The target sequence: ALVGAKSPSFTQNQGEGRVQQFVDYIADLESKQTATTVPEFPSKLDWLNTAPLQFRRDLKGKVVILDFWTYCCINCMHVLPDLEFLEKKYKDMPFTVVGVHSAKFDNEKDLDAIRNAVLRYDISHPVVNDGDMYMWRELGINSWPTFAVVSPNGKVIAQIAGEGHRKDLDDVVAAALT
The starting binder: DEDFLDYILGQRLDSAQDQQMFLMQQLFSHPEYFRRMSPRDYQRFLAEARRQFRDYPDDLEFKIEQLRAQ

The predicted pose of the binder on its target:
């Protein structure tokens, strides 16, 4: 059994008007400076499917889903269709998924192994090898998969663990893009 | 090698997810071993894998068969 957790800042209400509730929450959170500013990617990490990215340079003004995953995690593979759905839905919007590969076992840090998995699962979005688990620790991640949603202003607005959260991610992204 | 299979099947980790990830890591790290596994060893491995992946039985069995077919 896997734990899917909603952001502690949001209600469990899945009904009508939920996106507007997230819009209001994000605006309040950013006006009060209470959201965590996303840590910058360390400069020497390896990237797949892209040249190295920086929040302050390349991702500024975009809504970003950070997908904390490892290639030996079946639950992480089960969420790939959800990410593909979002990538297609928001393809013309300032939105990006970045896979943050966060190894459980030391041999999962190997870039060639990660590259083979990216090819195996047909992952087309950017992937960064967080081999030292820096992003993982700075954002308090503790399970696979976990999604961190980053606003266009670089603020972490939601963290959602586990599979089964396509609607939650879609609503938060829609709100952040508004 | 039965000694290696005994090692894999004997590992007990803190959580079900850790056990599942360990098995997947072994499958990807030692493709030749699993590709050439005898029918007897395959059934031993599969029995334990089914216990560890009881929530995902079709996903695991399909992936193991893909690895063995390569």
């Amino acid at each position: 059994a896997l734990v899917g957790a909603k952001s502690p800042s949001f209600t469990q209400n899945q009904g009508e008007g939920r996106v507007q509730q997230f819009v209001d929450y994000i605006a309040d959170l950013e006006s009060k400076q209470t959201a965590t500013t996303v840590p910058e990617f360390p400069s020497k990490l390896d990237w797949l499917n892209t040249a190295p990215l920086q929040f302050r340079r390349d991702l500024k003004g975009k809504v970003v889903i950070l997908d904390f995953w490892t290639y030996c995690c079946i639950n992480c593979m089960h969420v790939l269709p959800d990410l593909e759905f979002l990538e297609k839905k928001y393809k013309d919007m300032p939105f990006t998924v970045v896979g943050v590969h966060s190894a459980k076992f030391d041999n999962e840090k190997d870039l060639d192994a990660i590259r083979n998995a990216v090819l195996r699962y047909d992952i087309s979005h950017p992937v960064v090898n967080d081999g030292d688990m820096y992003m993982w620790r700075e954002l308090g991640i503790n399970s696979w998969p976990t999604f961190a949603v980053v606003s266009p202003n670089g603020k972490v607005i939601a963290q959602i663990a586990g599979e089964g959260h396509r609607k939650d991610l879609d609503d938060v992204v829609a709100a952040a893009l508004t | 090698d039965e000694d290696f299979l005994d090692y894999i099947l004997g590992q007990r980790l803190d959580s079900a997810q850790d056990q599942q990830m360990f098995l997947m890591q072994q499958l990807f790290s030692h493709p030749e071993y699993f590709r050439r596994m005898s029918p007897r060893d395959y059934q031993r491995f599969l029995a334990e894998a089914r216990r560890q992946f009881r929530d995902y039985p079709d996903d695991l069995e399909f992936k193991i068969e893909q690895l063995r077919a390569q």

The target was the thioredoxin domain of SUPPRESSOR OF QUENCHING 1, a chloroplast protein of Arabidopsis thaliana. Everything I describe, structures and outcomes alike, was a prediction model's opinion of the interface; nothing was measured at the bench.

The site was centered on target residues Tyr71, Cys72, Cys73 and Ile74. Around them lay Asn75, Met77 and His78, then Lys104, Phe105 and Asn107, then Arg120 and Tyr121, with Trp144 and Glu163 at the edges. So it offered greasy and aromatic surface, a few polar groups, and charges of both signs.

The binder was a 70-residue helical minibinder. The starting design, our first parent, had no confident predicted placement on the target, so at first there were no contacts to reason from. Each mutant carried three substitutions and was compared with the parent of the moment.

## Mutant 1

The substitutions were p.Phe4Tyr in helix 1, p.Arg40Glu in helix 4 and p.Ile64Leu in helix 5. Together they were predicted to impair binding, and the parent stayed. The first added a hydroxyl, the second reversed a charge, and the third reshaped a greasy side chain. Neither parent nor mutant had a trustworthy pose, so the contacts could not say which mattered.

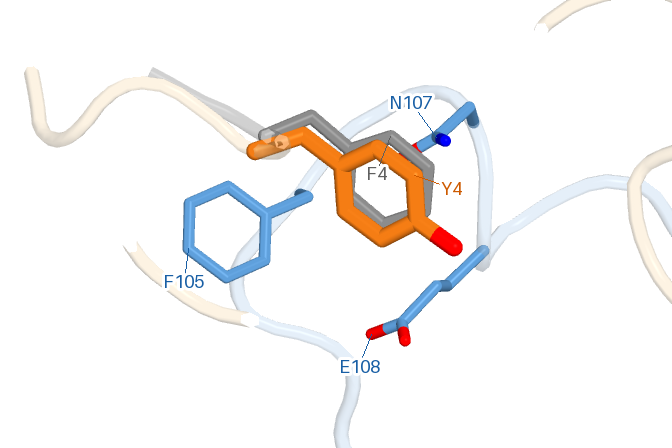
Close-up of p.Phe4Tyr, with the old side chain in gray, the new one in orange, and target residues Phe105, Asn107 and Glu108 in blue. Throughout, dashed lines are the polar contacts of just the one model drawn; a bond that most other predictions lack is treated as absent in the text.

## Mutant 2

Here all three substitutions fell in helix 2: p.Phe22Tyr, p.Met24Phe and p.Ser29Thr. The mutant was inferior to the parent by the score, and was dropped. Tyrosine brought polarity, phenylalanine swapped a flexible chain for a rigid ring, and threonine added a methyl group. With both poses still uncertain, the cause stayed open.

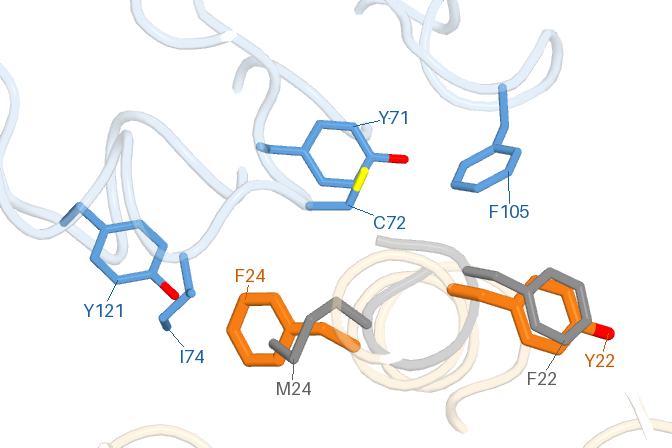
Close-up of p.Met24Phe and p.Phe22Tyr, with target residues Tyr71, Cys72, Ile74, Phe105 and Tyr121.

## Mutant 3

Next came p.Gln17Met in helix 2, p.Asp55Glu in a loop and p.Asp59Met at the start of helix 5. Computed binding went down, and the parent was kept. Two polar side chains had become greasy, while glutamate merely lengthened an acidic one. No reliable contacts existed on either side of the comparison to explain the drop.

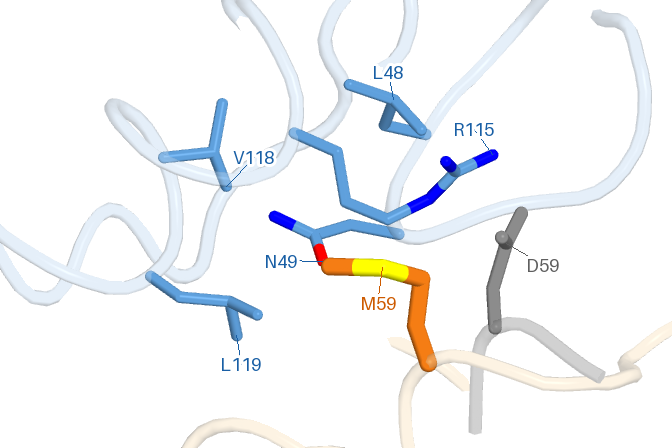
Close-up of p.Asp59Met, with target residues Leu48, Asn49, Arg115, Val118 and Leu119.

## Mutant 4

This mutant combined p.Met21Leu and p.Met24Pro in helix 2 with p.Tyr56Phe in a loop. Its predicted affinity decreased relative to the parent, which remained in place. The pose was unclear before and after, but proline is a poor fit inside a helix, and that may have contributed.

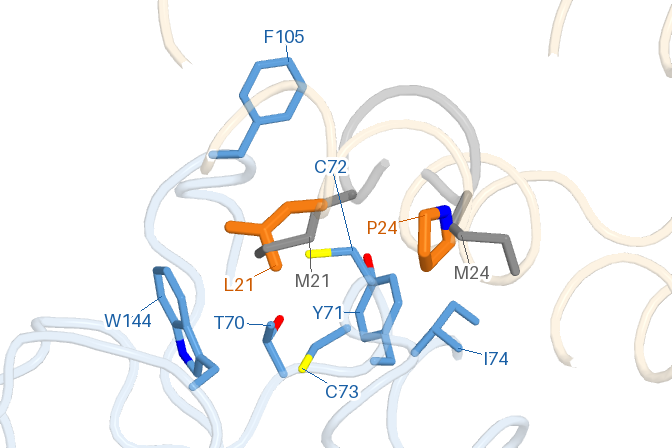
Close-up of p.Met21Leu and p.Met24Pro, with target residues Tyr71, Cys72, Cys73, Ile74, Phe105 and Trp144.

## Mutant 5

The set was p.Asp18Ala in helix 2, with p.Asp59Asn and p.Lys63Arg in helix 5. The modelled interaction got weaker, and none of the three was carried forward. Two negative charges were gone, while arginine preserved the positive one. Again, there was no dependable pose to show what any of these side chains had been doing.

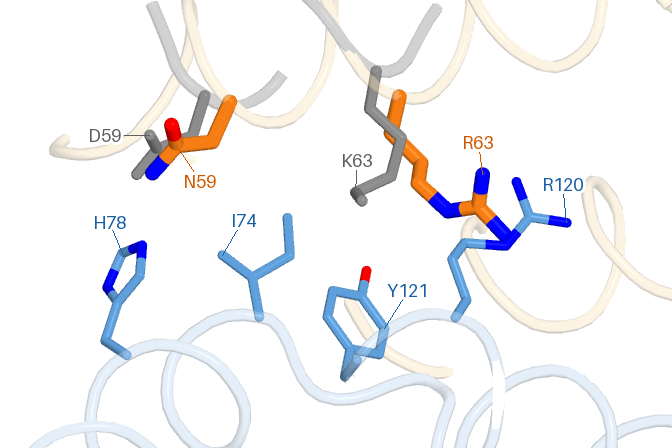
Close-up of p.Lys63Arg and p.Asp59Asn, with target residues Ile74, His78, Arg120 and Tyr121.

## Mutant 6

Now p.Asp1Gly in the N-terminal loop joined p.Lys63Leu and p.Gln66Ile in helix 5. This mutant was predicted to improve binding, and it became the new parent with all three substitutions. It also had a confident pose, the first we had seen. Gly1 and Leu63 held no steady contact with the target, while Ile66 lightly touched the target's Tyr121. A nonpolar side chain probably suited that aromatic ring better than glutamine, though the contact was too slight to account for the gain.

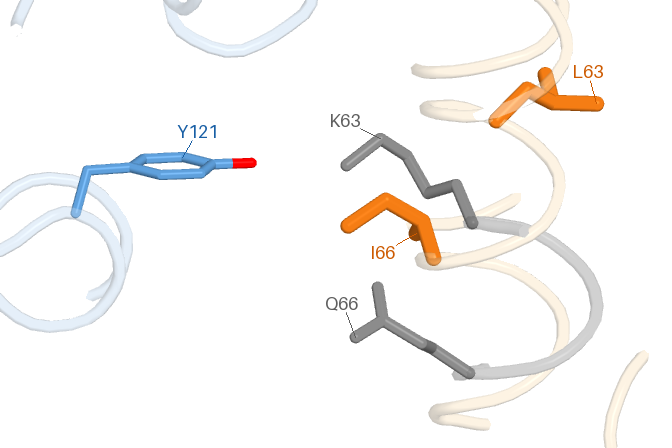
Close-up of p.Lys63Leu and p.Gln66Ile, with target residue Tyr121.

## Mutant 7

On the new parent, p.Arg40Glu returned with p.Ala47Asp, both in helix 4, and p.Ile64Leu in helix 5. The combination was inferior by the score, so the parent held. None of the three original residues had steadily touched the target, yet the confident pose was gone. The contacts gave no reason; an indirect effect through the binder's own fold was possible.

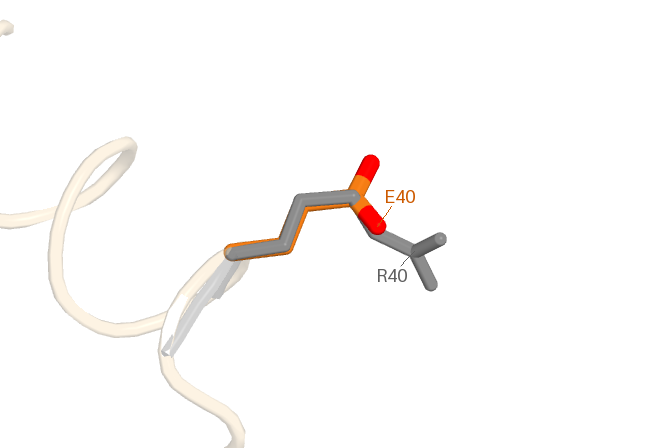
Close-up of p.Arg40Glu, with no target residue close enough to be drawn.

## Mutant 8

The substitutions were p.Ser29Val in helix 2, and p.Asp59Pro and p.Ile66Leu in helix 5. Predicted affinity decreased sharply, and the parent stayed. In the parent, Ser29 hydrogen-bonded to the target's Asn107, Asp59 packed against Ile74 despite a nearby like charge on Glu163, and Ile66 grazed Tyr121. The mutant had no confident pose. Valine's side chain cannot hydrogen-bond, which may be part of the story.

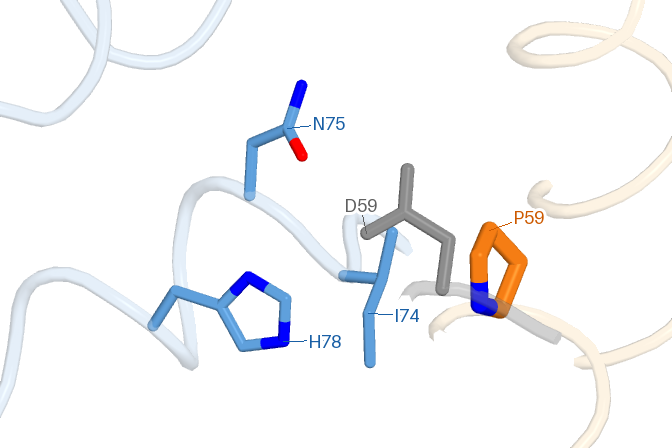
Close-up of p.Asp59Pro, with target residues Ile74, Asn75 and His78.

## Mutant 9

We turned to p.Asp18Asn and p.Met21Gln in helix 2, plus p.Asp41Asn in helix 4. Computed binding went down by a wide margin, and the parent was retained. Asp18 had formed a salt bridge with the target's Lys104, and Met21 had nestled among Cys73, Lys104, Phe105 and Trp144; Asp41 had no steady contact. No confident placement survived. Asparagine lacks the charge needed for that salt bridge, a likely but unproven contributor.

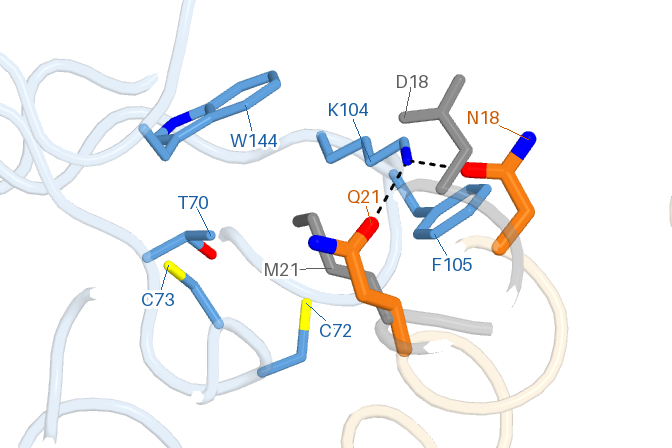
Close-up of p.Met21Gln and p.Asp18Asn, with target residues Cys72, Cys73, Lys104, Phe105 and Trp144.

## Mutant 10

This one carried p.Met21Leu and p.Gln25Trp in helix 2, with p.Phe62Leu in helix 5. It was far inferior to the parent by the score. Met21 sat in the pocket just described; Gln25 lay against Cys72, Phe105 and Asn107 and hydrogen-bonded to Asn107; Phe62 packed on Ile74, Met77 and Tyr121. All of that was lost from the model. One plausible factor was that leucine at 62 gave up the aromatic ring.

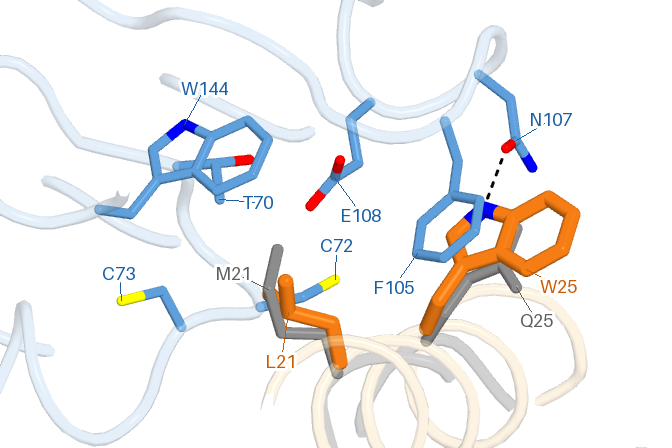
Close-up of p.Met21Leu and p.Gln25Trp, with target residues Cys72, Cys73, Phe105, Asn107 and Trp144.

## Mutant 11

Here p.Met24His and p.Phe28Tyr in helix 2 accompanied p.Asp59Gln in helix 5. The modelled interaction got much weaker, and the parent stood. Met24 had covered Cys72 and Ile74, Phe28 had rested on Tyr71 and Arg120, and Asp59 had packed on Ile74 near Glu163. The confident pose disappeared. Histidine's polar ring was perhaps a poorer match than methionine for the greasy patch at Ile74.

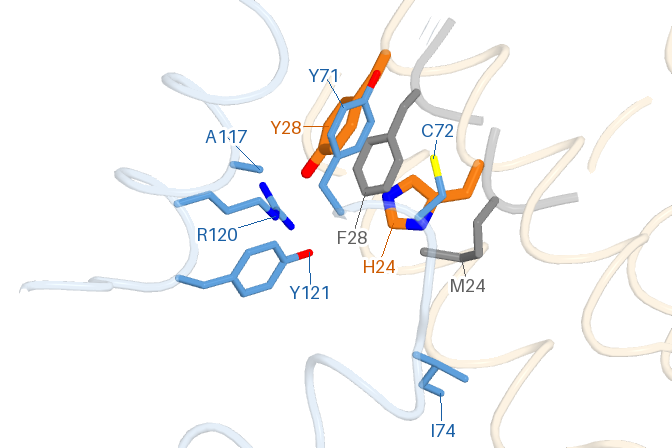
Close-up of p.Phe28Tyr and p.Met24His, with target residues Tyr71, Cys72, Ile74, Arg120 and Tyr121.

## Mutant 12

The trio was p.Gly1Ser in the N-terminal loop, p.Ala16His in helix 2 and p.Gln43Glu in helix 4. Predicted affinity increased greatly, and all three substitutions passed into the new parent. Yet none of these residues steadily touched the target, before or after. Elsewhere, Gln20 gained a hydrogen bond to the target's Asn75, and Asp18 no longer packed on Lys104. Those small shifts did not explain so large a gain.

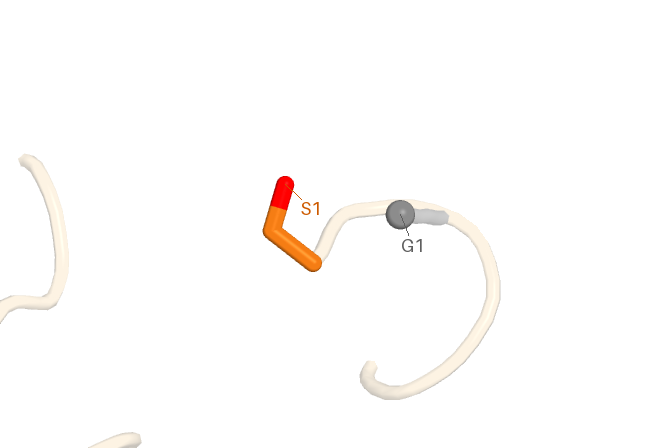
Close-up of p.Gly1Ser, with no target residue close enough to be drawn.

## Mutant 13

Against this stronger parent we had p.Met21Tyr and p.Gln25Leu in helix 2, and p.Asp59Trp in helix 5. The mutant was predicted to impair binding severely, so it was set aside. Met21 still filled its pocket, Gln25 packed on Phe105 and hydrogen-bonded to Asn107, and Asp59 leaned on Ile74. None of this persisted with confidence. Leucine could not have replaced Gln25's hydrogen bond, which may have hurt.

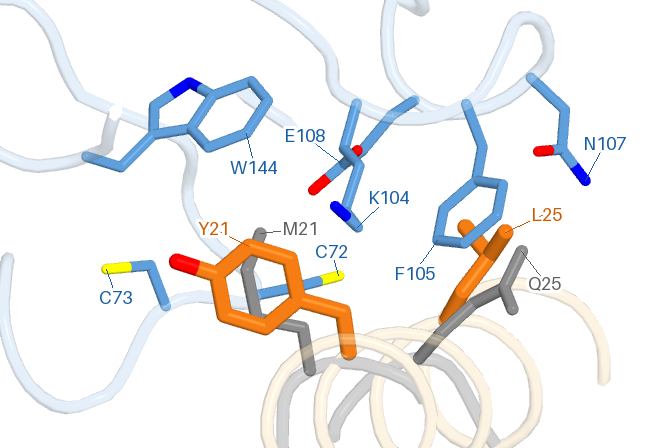
Close-up of p.Met21Tyr and p.Gln25Leu, with target residues Cys72, Cys73, Lys104, Phe105, Asn107 and Trp144.

## Mutant 14

The substitutions were p.Phe22Ile and p.Ser29Lys in helix 2, and p.Ala69Glu near the end of helix 5. Computed binding dropped steeply, and the parent remained. Phe22 and Ala69 had made only glancing contact, with Phe105 and Arg120 respectively, whereas Ser29 hydrogen-bonded to Asn107. The mutant lost its confident pose. Lysine is much larger than serine and may have crowded that spot.

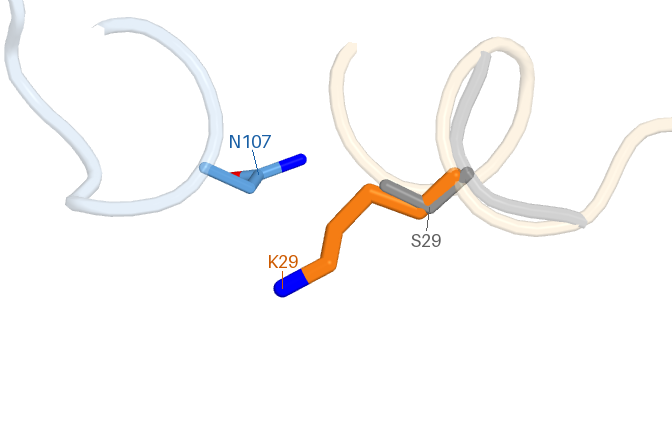
Close-up of p.Ser29Lys, with target residue Asn107.

## Mutant 15

Next were p.Phe28His in helix 2, and p.Phe62Tyr and p.Leu63Lys in helix 5. By the score this mutant was far inferior. Phe28 had packed on Tyr71, Phe62 on Ile74, Met77 and Tyr121, and Leu63 had brushed Ile74. No confident pose was left. Tyrosine kept the ring at 62 but added a polar hydroxyl, possibly unwelcome against those greasy neighbors.

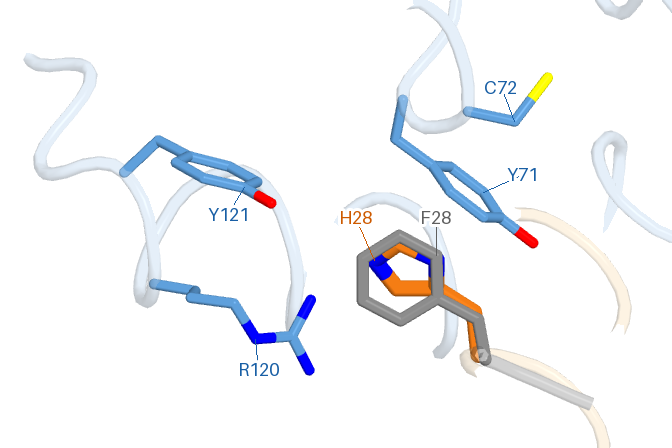
Close-up of p.Phe28His, with target residues Tyr71, Cys72, Arg120 and Tyr121.

## Mutant 16

We then had p.Met21Phe in helix 2, with p.Phe62Glu and p.Ile66Val in helix 5. The modelled interaction became far weaker, and the parent was unchanged. Met21 and Phe62 had held their usual contacts, and Ile66 now packed properly on Tyr121. All three lost their confident placement. Glutamate would have put a negative charge where Phe62 met nonpolar surface, a probable penalty.

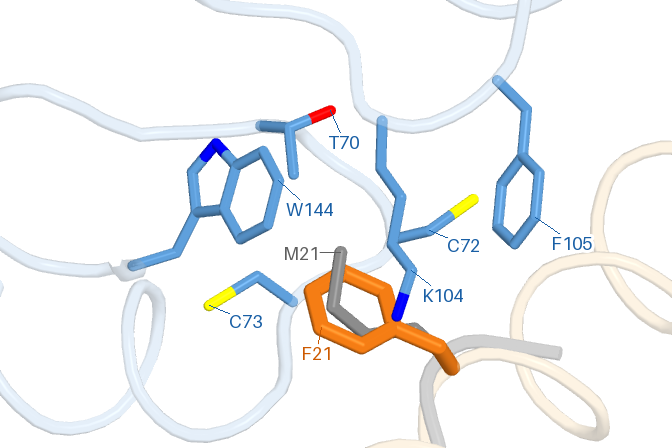
Close-up of p.Met21Phe, with target residues Cys72, Cys73, Lys104, Phe105 and Trp144.

## Mutant 17

Last came p.His16Asp in helix 2, p.Arg40Glu in helix 4 and p.Ile66Gln in helix 5. Predicted affinity fell heavily, although this mutant kept visible contacts. Residues 16 and 40 touched nothing steadily in either version. Gln66 packed on Arg120 instead of Tyr121, and Gln20 lost its contacts with Ile74 and Asn75. Asp18, Phe22 and Phe53 gained packing on Lys104, Phe105 and Ile74, evidently without compensating. Polar glutamine was probably a weaker partner for Tyr121 than isoleucine.

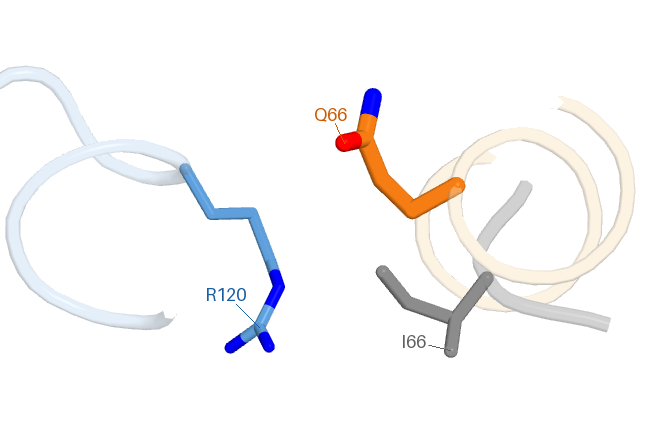
Close-up of p.Ile66Gln, with target residue Arg120.

## Closing

The parent from mutant 12 was therefore the best design overall, predicted to be far superior to the start: SEDFLDYILGQRLDSHQDQQMFLMQQLFSHPEYFRRMSPRDYERFLAEARRQFRDYPDDLEFLIEILRAQ

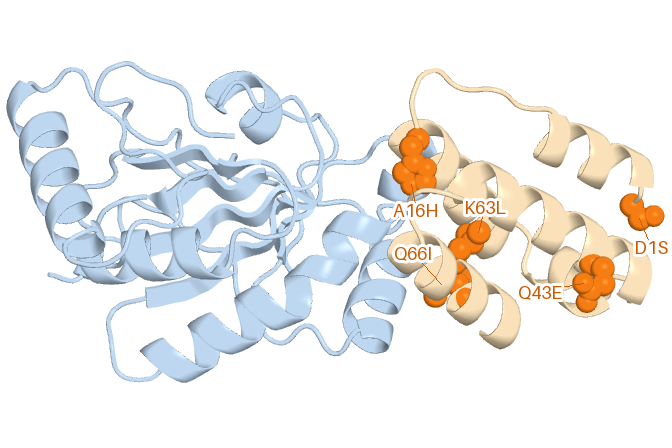
The whole final complex, with the target in pale blue, the binder in pale orange, and the side chains that differ from the start as orange spheres.

What did this target want? The predictions favored two helices sharing the work. In helix 2, Met21 and Met24 covered the surface around the cysteines, Ile74, Phe105 and Trp144, and every replacement tried, whether greasy, aromatic or polar, came with a loss. Phe28 supplied an aromatic face for Tyr71. Between them ran a polar set: Asp18 for Lys104, Gln17 and Gln20 for Asn75 and nearby backbone, and Gln25 and Ser29 for Asn107.

In helix 5, the predictions favored a plain phenylalanine at 62 and isoleucine at 66, against Ile74, Met77 and Tyr121. Asp59 was a puzzle: it sat near Glu163, yet every uncharged replacement accompanied a drop.

The predictions advised against putting charge or extra polarity at 62, losing the acid at 18, or adding bulk at 29. Since substitutions always came in threes, each lesson remained an inference. And the largest gain came from residues that never touched the target, a reminder that contacts told only part of the story.